# Designing a minibinder for a Sulfuracidifex phosphatase

The target is glyceraldehyde 3-phosphate phosphatase from Sulfuracidifex.

Target sequence: MIEAVIFDLDGTLANTAMLHKKAWEIALKEMGEKPSFDITVLLGRKTLDIAKILVGEDKAETLASIKTDVYNTLVKEEAKPTECAREVVEGFKRSGTKVSVVTSSKRVSAEKVLDIISISPHFLVTNDDVEKGKPHPEPVIKALKSLGVSPDLSIGVGDTSYDILAYNAAGLSTSYLLKGEVPVDPSSLKGLKFTEISSLCQLLHVSKGI

Starting minibinder: SVENMANAVLIAFDGDFEAALRFLEELLREYAGHPGFSRYLRAAREIVRERLEEYRQRRRRRRR

Structure prediction before any mutation:
Amino acid sequence: MIEAVIFDLDGTLANTAMLHKKAWEIALKEMGEKPSFDITVLLGRKTLDIAKILVGEDKAETLASIKTDVYNTLVKEEAKPTECAREVVEGFKRSGTKVSVVTSSKRVSAEKVLDIISISPHFLVTNDDVEKGKPHPEPVIKALKSLGVSPDLSIGVGDTSYDILAYNAAGLSTSYLLKGEVPVDPSSLKGLKFTEISSLCQLLHVSKGI
Amino acid sequence: SVENMANAVLIAFDGDFEAALRFLEELLREYAGHPGFSRYLRAAREIVRERLEEYRQRRRRRRR
Repeated sequence: MIEAVIFDLDGTLANTAMLHKKAWEIALKEMGEKPSFDITVLLGRKTLDIAKILVGEDKAETLASIKTDVYNTLVKEEAKPTECAREVVEGFKRSGTKVSVVTSSKRVSAEKVLDIISISPHFLVTNDDVEKGKPHPEPVIKALKSLGVSPDLSIGVGDTSYDILAYNAAGLSTSYLLKGEVPVDPSSLKGLKFTEISSLCQLLHVSKGI
Repeated sequence: SVENMANAVLIAFDGDFEAALRFLEELLREYAGHPGFSRYLRAAREIVRERLEEYRQRRRRRRR
């Protein structure tokens, strides 16, 4: 019996992975900066870490602040739930399964997205709650401790290699990789256990305990 | 599998065997009341210990 499910937010429950990308691009342009590579490869990391990579330590706080303001504006207008996201979450909750969201975004942003997509997890772990984010297992373990559930009775759902790494490192019984707009390099998943899905709708059966 | 967990832990800790082992030992204390998961964790810890020893042996051979 599955006792808990851990969901990533951006690109998994919400269509917001590309909104983060857009927000970074707008923030960089506002600062007169130009990325030297595709920002998509950084998505899923903590906001300040991405900023440091893009513009260096001296400018990182300023870039991160501008990006956060832009992102929160974009979310109000453009955020939508991923197909079947609400149905899958409610199916797990109805089956008595504990639901947590584990996200690399800031709490203010994550709570706004969850409100807009009308998803209410039993527990939420954000960038603000941890010292080390995904792929480190810390945020996943924190969620499971708060839910009182053992990792080997829990499953994880995400859309990046950072998710799969964190879930495997935490000892989750099953990890689902949702194929999305951000491609995942197959070599980054070598030696890890996961099941690919093309839609959250494929989890409706699992969410009902059938 | 236990092997997949060991792989992931070592990647997540950037190959720092000591930090990985400390993490697994902290989990063992936290989940001491969960015999199935504790058994799983002890197996993962053994794999990380074996890989640390292999790493040390390879460094000795390379220095020769």

All structures and binding effects here are computed rather than measured, so they may be mistaken.

## 1. What do F13T and Y31V do together?

This mutant is a much poorer predicted binder than the starting design, which remains the running best. The binder's Phe13, in helix 1, originally rests against the target's His136 and Pro137, while Tyr31, in helix 2, lies on the target's Pro151. With both rings gone, the binder has no reliable modelled position. Aromatic rings pair well with proline, but either loss could be responsible.

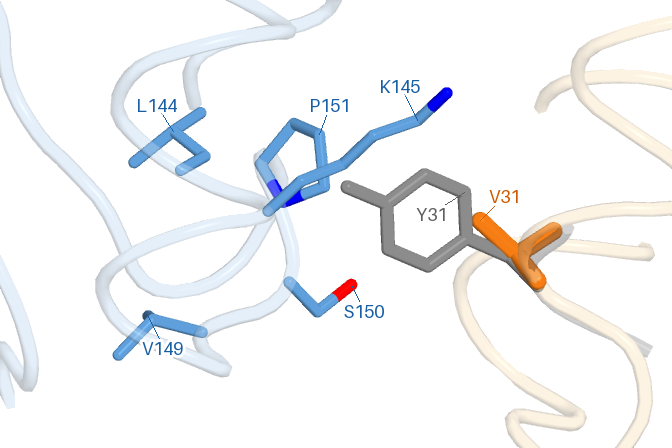
Y31V, overlaid on the earlier design's pose, near Leu144, Lys145 and Pro151, with the old side chain gray, the new one orange and target residues blue. Each close-up shows one of several predicted models, with close polar atoms joined by dashes; the discussion ignores those that don't recur across predictions.

## 2. How does I11Q change things?

I11Q is predicted to weaken binding greatly and is dropped. Ile11, in the binder's first helix, sits against the target's Leu165. Glutamine keeps that contact and adds a hydrogen bond to the backbone of the target's Lys190. The new bond apparently cannot make up for putting a polar amide beside a greasy leucine.

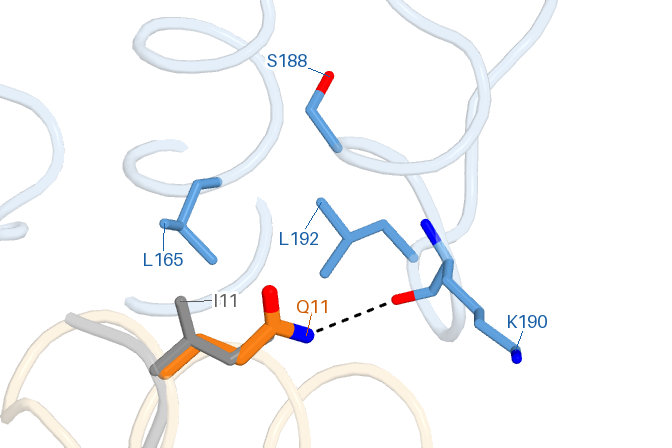
I11Q with the target's Leu165, Ser188, Lys190 and Leu192.

## 3. What about M5W with F23R?

The pair gives a far poorer predicted binder, and neither mutation is kept. Met5 in helix 1 covers the target's Ala169 and Gly171, and Phe23 in helix 2 meets the target's Pro137. The mutant cannot be placed on the target with any certainty. A rigid tryptophan may not fit where flexible methionine does, or charged arginine may suit the proline badly.

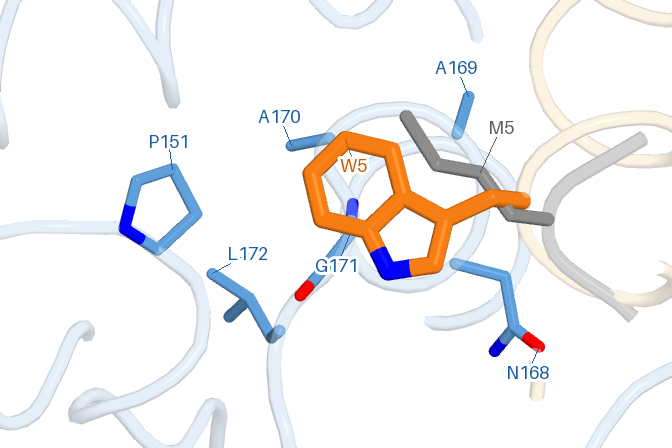
M5W, overlaid on the earlier design's pose, near the target's Asn168, Ala169 and Gly171.

## 4. What happens with F13R?

Predicted binding weakens sharply with F13R, so the starting design stands. Once the binder's ring is removed from the target's His136 and Pro137, no dependable complex emerges. This time the change at position 13 is isolated, and it suggests that this patch prefers a flat, nonpolar face to a flexible, charged chain.

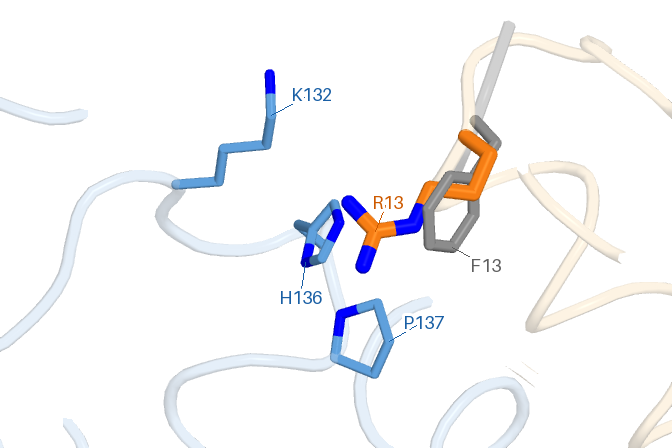
F13R, overlaid on the earlier design's pose, near the target's Lys132, His136 and Pro137.

## 5. How does N4A fare?

N4A makes a better predicted binder and becomes the running best. Asn4, early in helix 1, touches the target's Leu192 and Lys193 and hydrogen-bonds to the backbone of Gly191. Alanine gives up the bond but keeps both other contacts. Its small methyl group may nestle against this target loop more easily, with no polar atoms to strip of water.

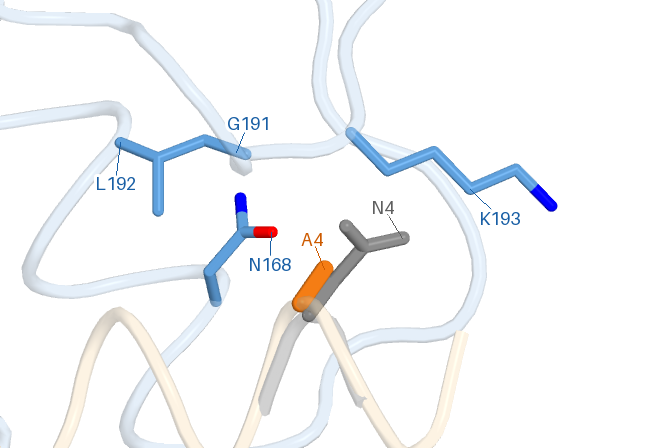
N4A with the target's Asn168, Gly191, Leu192 and Lys193.

## 6. What does L27Q do?

L27Q is predicted to strengthen binding, and it joins N4A in the running best. The binder's Leu27, in helix 2, leans on the target's Ile141, whereas glutamine only grazes it. The binder's His34 also loses touch with the target's Ser150. These contacts do not explain the gain.

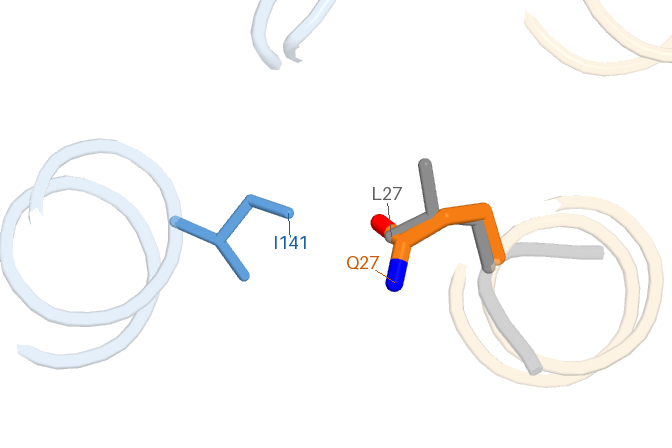
L27Q beside the target's Ile141.

## 7. What comes of combining S1M and E30K?

Together they are predicted to weaken binding, and both are set aside. At the binder's tip, Ser1 just brushes the target's Lys193, while methionine settles against both Lys193 and Ser173. In helix 2, Glu30 lies against the target's Lys145, but lysine leaves that partner and only skims Ile141. Repulsion between the two lysines is plausible, though the mutations' effects cannot be separated here.

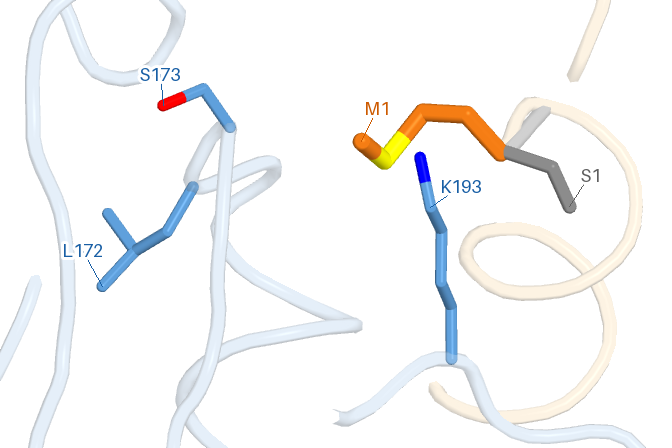
S1M with the target's Leu172, Ser173 and Lys193.

## 8. What is the effect of G36R?

G36R leaves predicted binding about the same and is not carried forward. Gly36, in the binder's third helix, hardly reaches the target's Asp152, while arginine forms a salt bridge with it. Charge pairs on a protein surface compete with water, which may be why this one adds no clear benefit.

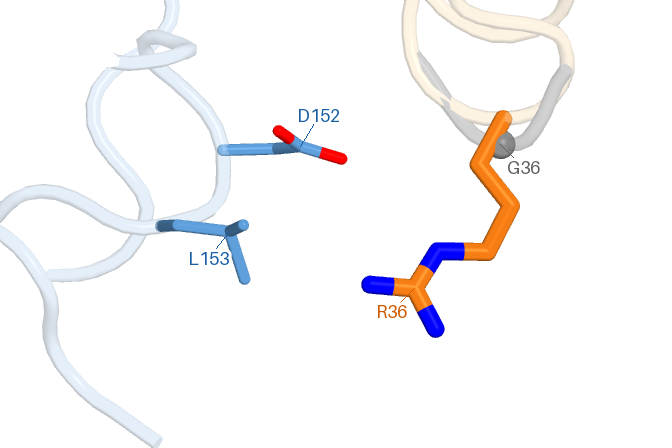
G36R with the target's Asp152 and Leu153.

## 9. How does I11Q behave alongside N4A and L27Q?

I11Q again yields a much poorer predicted binder, and the running best keeps Ile11. Glutamine still meets the target's Leu165, now without the hydrogen bond to Lys190, and the binder's Phe13 slips off the target's Pro137. The same result in two backgrounds supports a hydrophobic partner for Leu165.

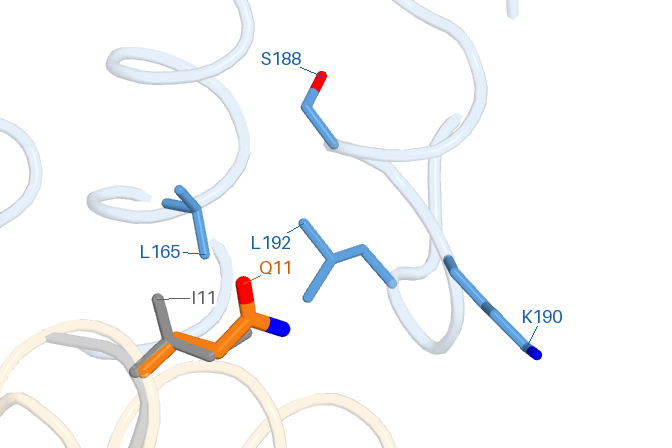
I11Q with the target's Leu165, Ser188, Lys190 and Leu192.

## 10. Where does A8V lead?

A8V is predicted to weaken binding severely and is discarded. Ala8, in the binder's first helix, tucks against the target's Leu165, Asn168 and Ala169. With valine there, the complex has no trustworthy arrangement. The two helices probably approach too closely to admit a branched side chain, even a hydrophobic one.

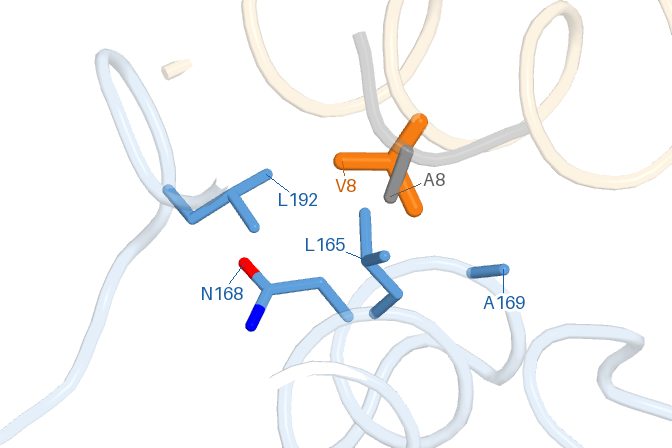
A8V with the target's Leu165, Asn168, Ala169 and Leu192.

## 11. What does A4E bring?

A4E produces a far poorer predicted binder, so Ala4 stays. Glutamate retains alanine's contacts with the target's Leu192 and Lys193 and also reaches Gly191, but it makes no salt bridge with the lysine. Meanwhile, the binder's Met5 loses the target's Ala169. Since alanine beats both asparagine and glutamate, this spot seems to favor something small and nonpolar.

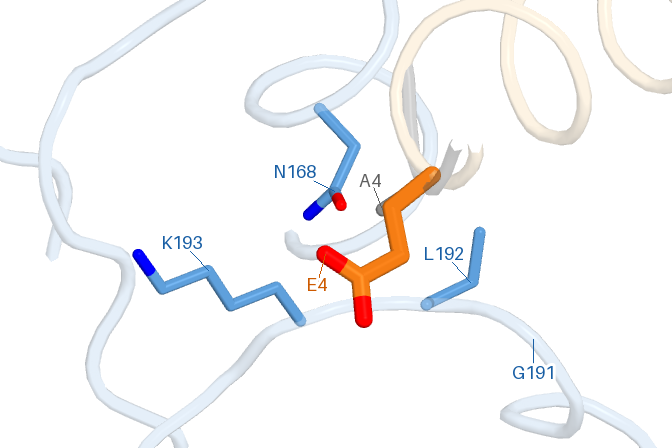
A4E with the target's Asn168, Gly191, Leu192 and Lys193.

## 12. How does E30F compare?

The E30F mutant is a poorer predicted binder than the running best and is not adopted. Phenylalanine lies against the target's Lys145 just as the binder's Glu30 does, but it cannot offer an opposite charge. Together with the earlier mutant carrying E30K, this suggests that an acid is the more suitable partner.

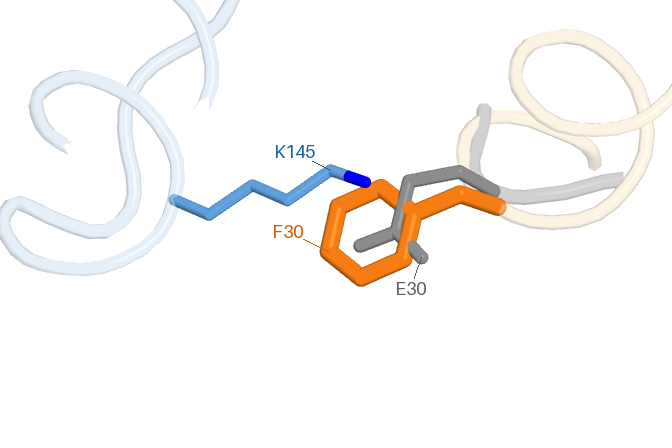
E30F beside the target's Lys145.

## 13. What follows from A12G and F37V?

The combination is predicted to weaken binding substantially, and the running best is unchanged. Ala12 in helix 1 lightly touches the target's Pro135, His136 and Pro137, and glycine brushes only the first two. Phe37 in helix 3 spans the target's Pro151, Asp152 and Gly171, but valine falls short of Gly171. Both mutations remove nonpolar surface, and glycine can loosen a helix, so either may contribute.

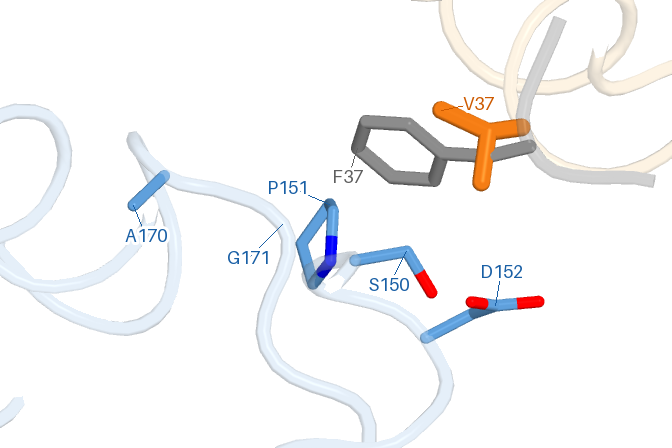
F37V with the target's Ser150, Pro151, Asp152 and Gly171.

## 14. What does Y31T do?

Y31T is predicted to weaken binding and is left behind. In the running best, Tyr31 rests on the target's Ser150 and Pro151. Threonine makes no lasting contact with the target, and the neighboring Glu30 comes away from the target's Lys145. A short side chain probably cannot span the gap from helix 2.

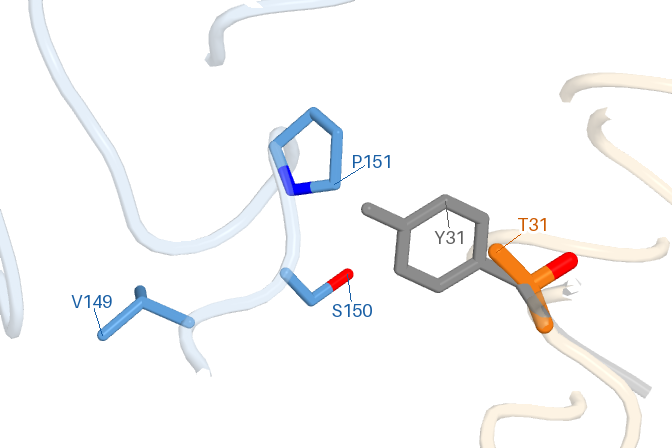
Y31T with the target's Val149, Ser150 and Pro151.

## 15. And what of Y31F?

With Y31F the design is a poorer predicted binder, so tyrosine remains. Phenylalanine holds on to the target's Pro151 but loses Ser150, which the binder's His34 picks up. The binder's Glu30 again parts from the target's Lys145. Only a hydroxyl has been removed, so its extra reach or polarity may matter.

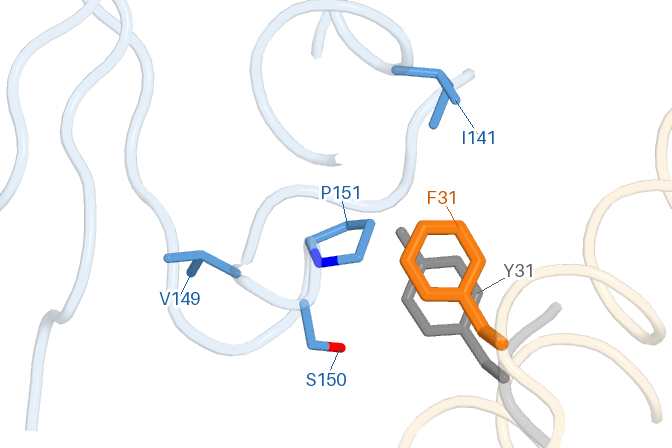
Y31F with the target's Ile141, Val149, Ser150 and Pro151.

## 16. How does Y31P turn out?

Predicted binding is weaker with Y31P, which is not retained. Proline replaces tyrosine's contacts with the target's Ser150 and Pro151 with nothing stable, and the binder's Phe13 loses the target's Pro137. Like threonine, proline is probably too short, and it may also distort helix 2.

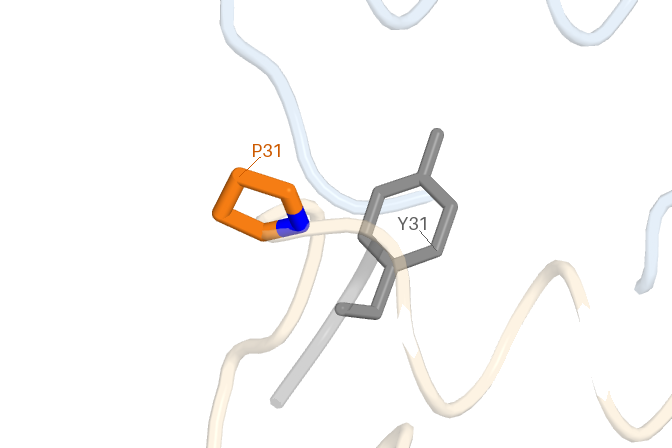
Y31P, with the old binder overlaid on the new pose and no target residue near enough to draw.

## 17. What do A12V and Y31W do together?

This mutant is a better predicted binder and takes over as the running best. Valine turns the light touch of the binder's Ala12 into firm contact with the target's Pro135 and His136. Tryptophan keeps tyrosine's partners, Ser150 and Pro151, and extends to the target's Leu144, Lys145 and Val149.

Elsewhere, the binder's His34 regains Ser150, Ala8 loses Leu165 and Phe13 loses Pro137. Its Glu30 no longer nestles against Lys145, though the two are joined by a salt bridge and a backbone hydrogen bond. Fuller packing at both mutated sites may outweigh the losses, but neither mutation can be credited alone.

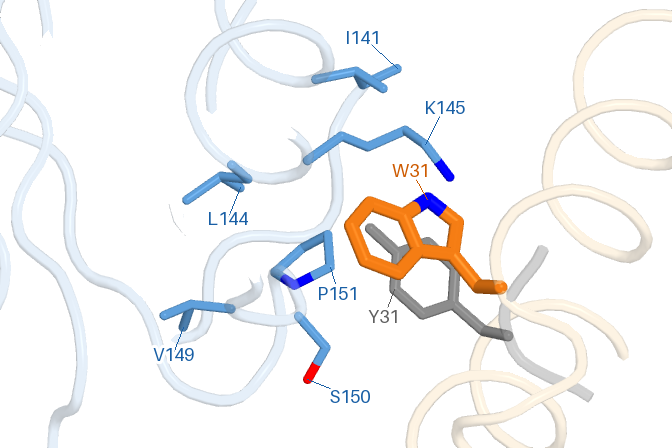
Y31W with the target's Leu144, Lys145, Val149, Ser150 and Pro151.

## Which design comes out on top?

The best design overall carries N4A, A12V, L27Q and Y31W. It is a far better predicted binder than the starting design, and its interface is modelled with confidence.

Final minibinder: SVEAMANAVLIVFDGDFEAALRFLEEQLREWAGHPGFSRYLRAAREIVRERLEEYRQRRRRRRR

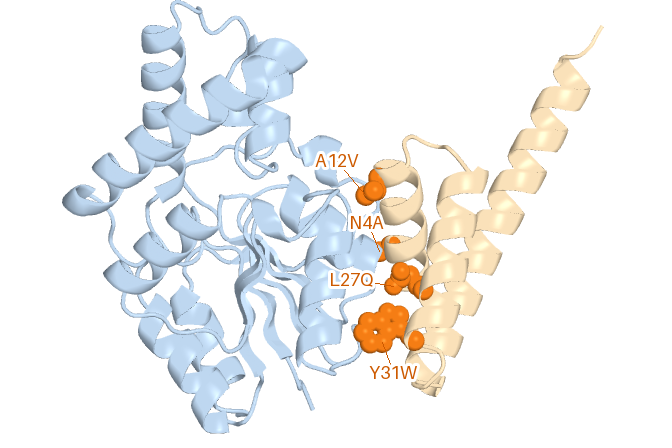
The final complex, with the target pale blue, the binder pale orange and side chains that differ from the start as orange spheres.

## What does this target want from a binder?

Along the binder's first helix, the predictions favor a close, mostly nonpolar fit. That means alanine at position 4 against the target's Leu192 and Lys193, alanine at 8 against Asn168 and Ala169, hydrophobic Ile11 on Leu165, and aromatic Phe13 on His136. The binder's Asn7, never mutated, hydrogen-bonds to the target's Gly191 backbone.

In the second helix, they favor an acid at position 30 opposite the target's Lys145, glutamine over leucine at 27, and a large ring at 31 over Ser150 and Pro151. The top design pairs Trp31 with Val12, which meets the target's Pro135 and His136. The binder's Met5, Phe23 and Phe37 also carry the interface and look worth preserving, though each was changed only in a double mutant.

The predictions argue against glutamate at 4, valine at 8, glutamine at 11, arginine at 13, phenylalanine at 30 and anything smaller than tyrosine at 31. An added hydrogen bond or salt bridge is not enough in itself to strengthen predicted binding, and the fit of each side chain appears to matter more.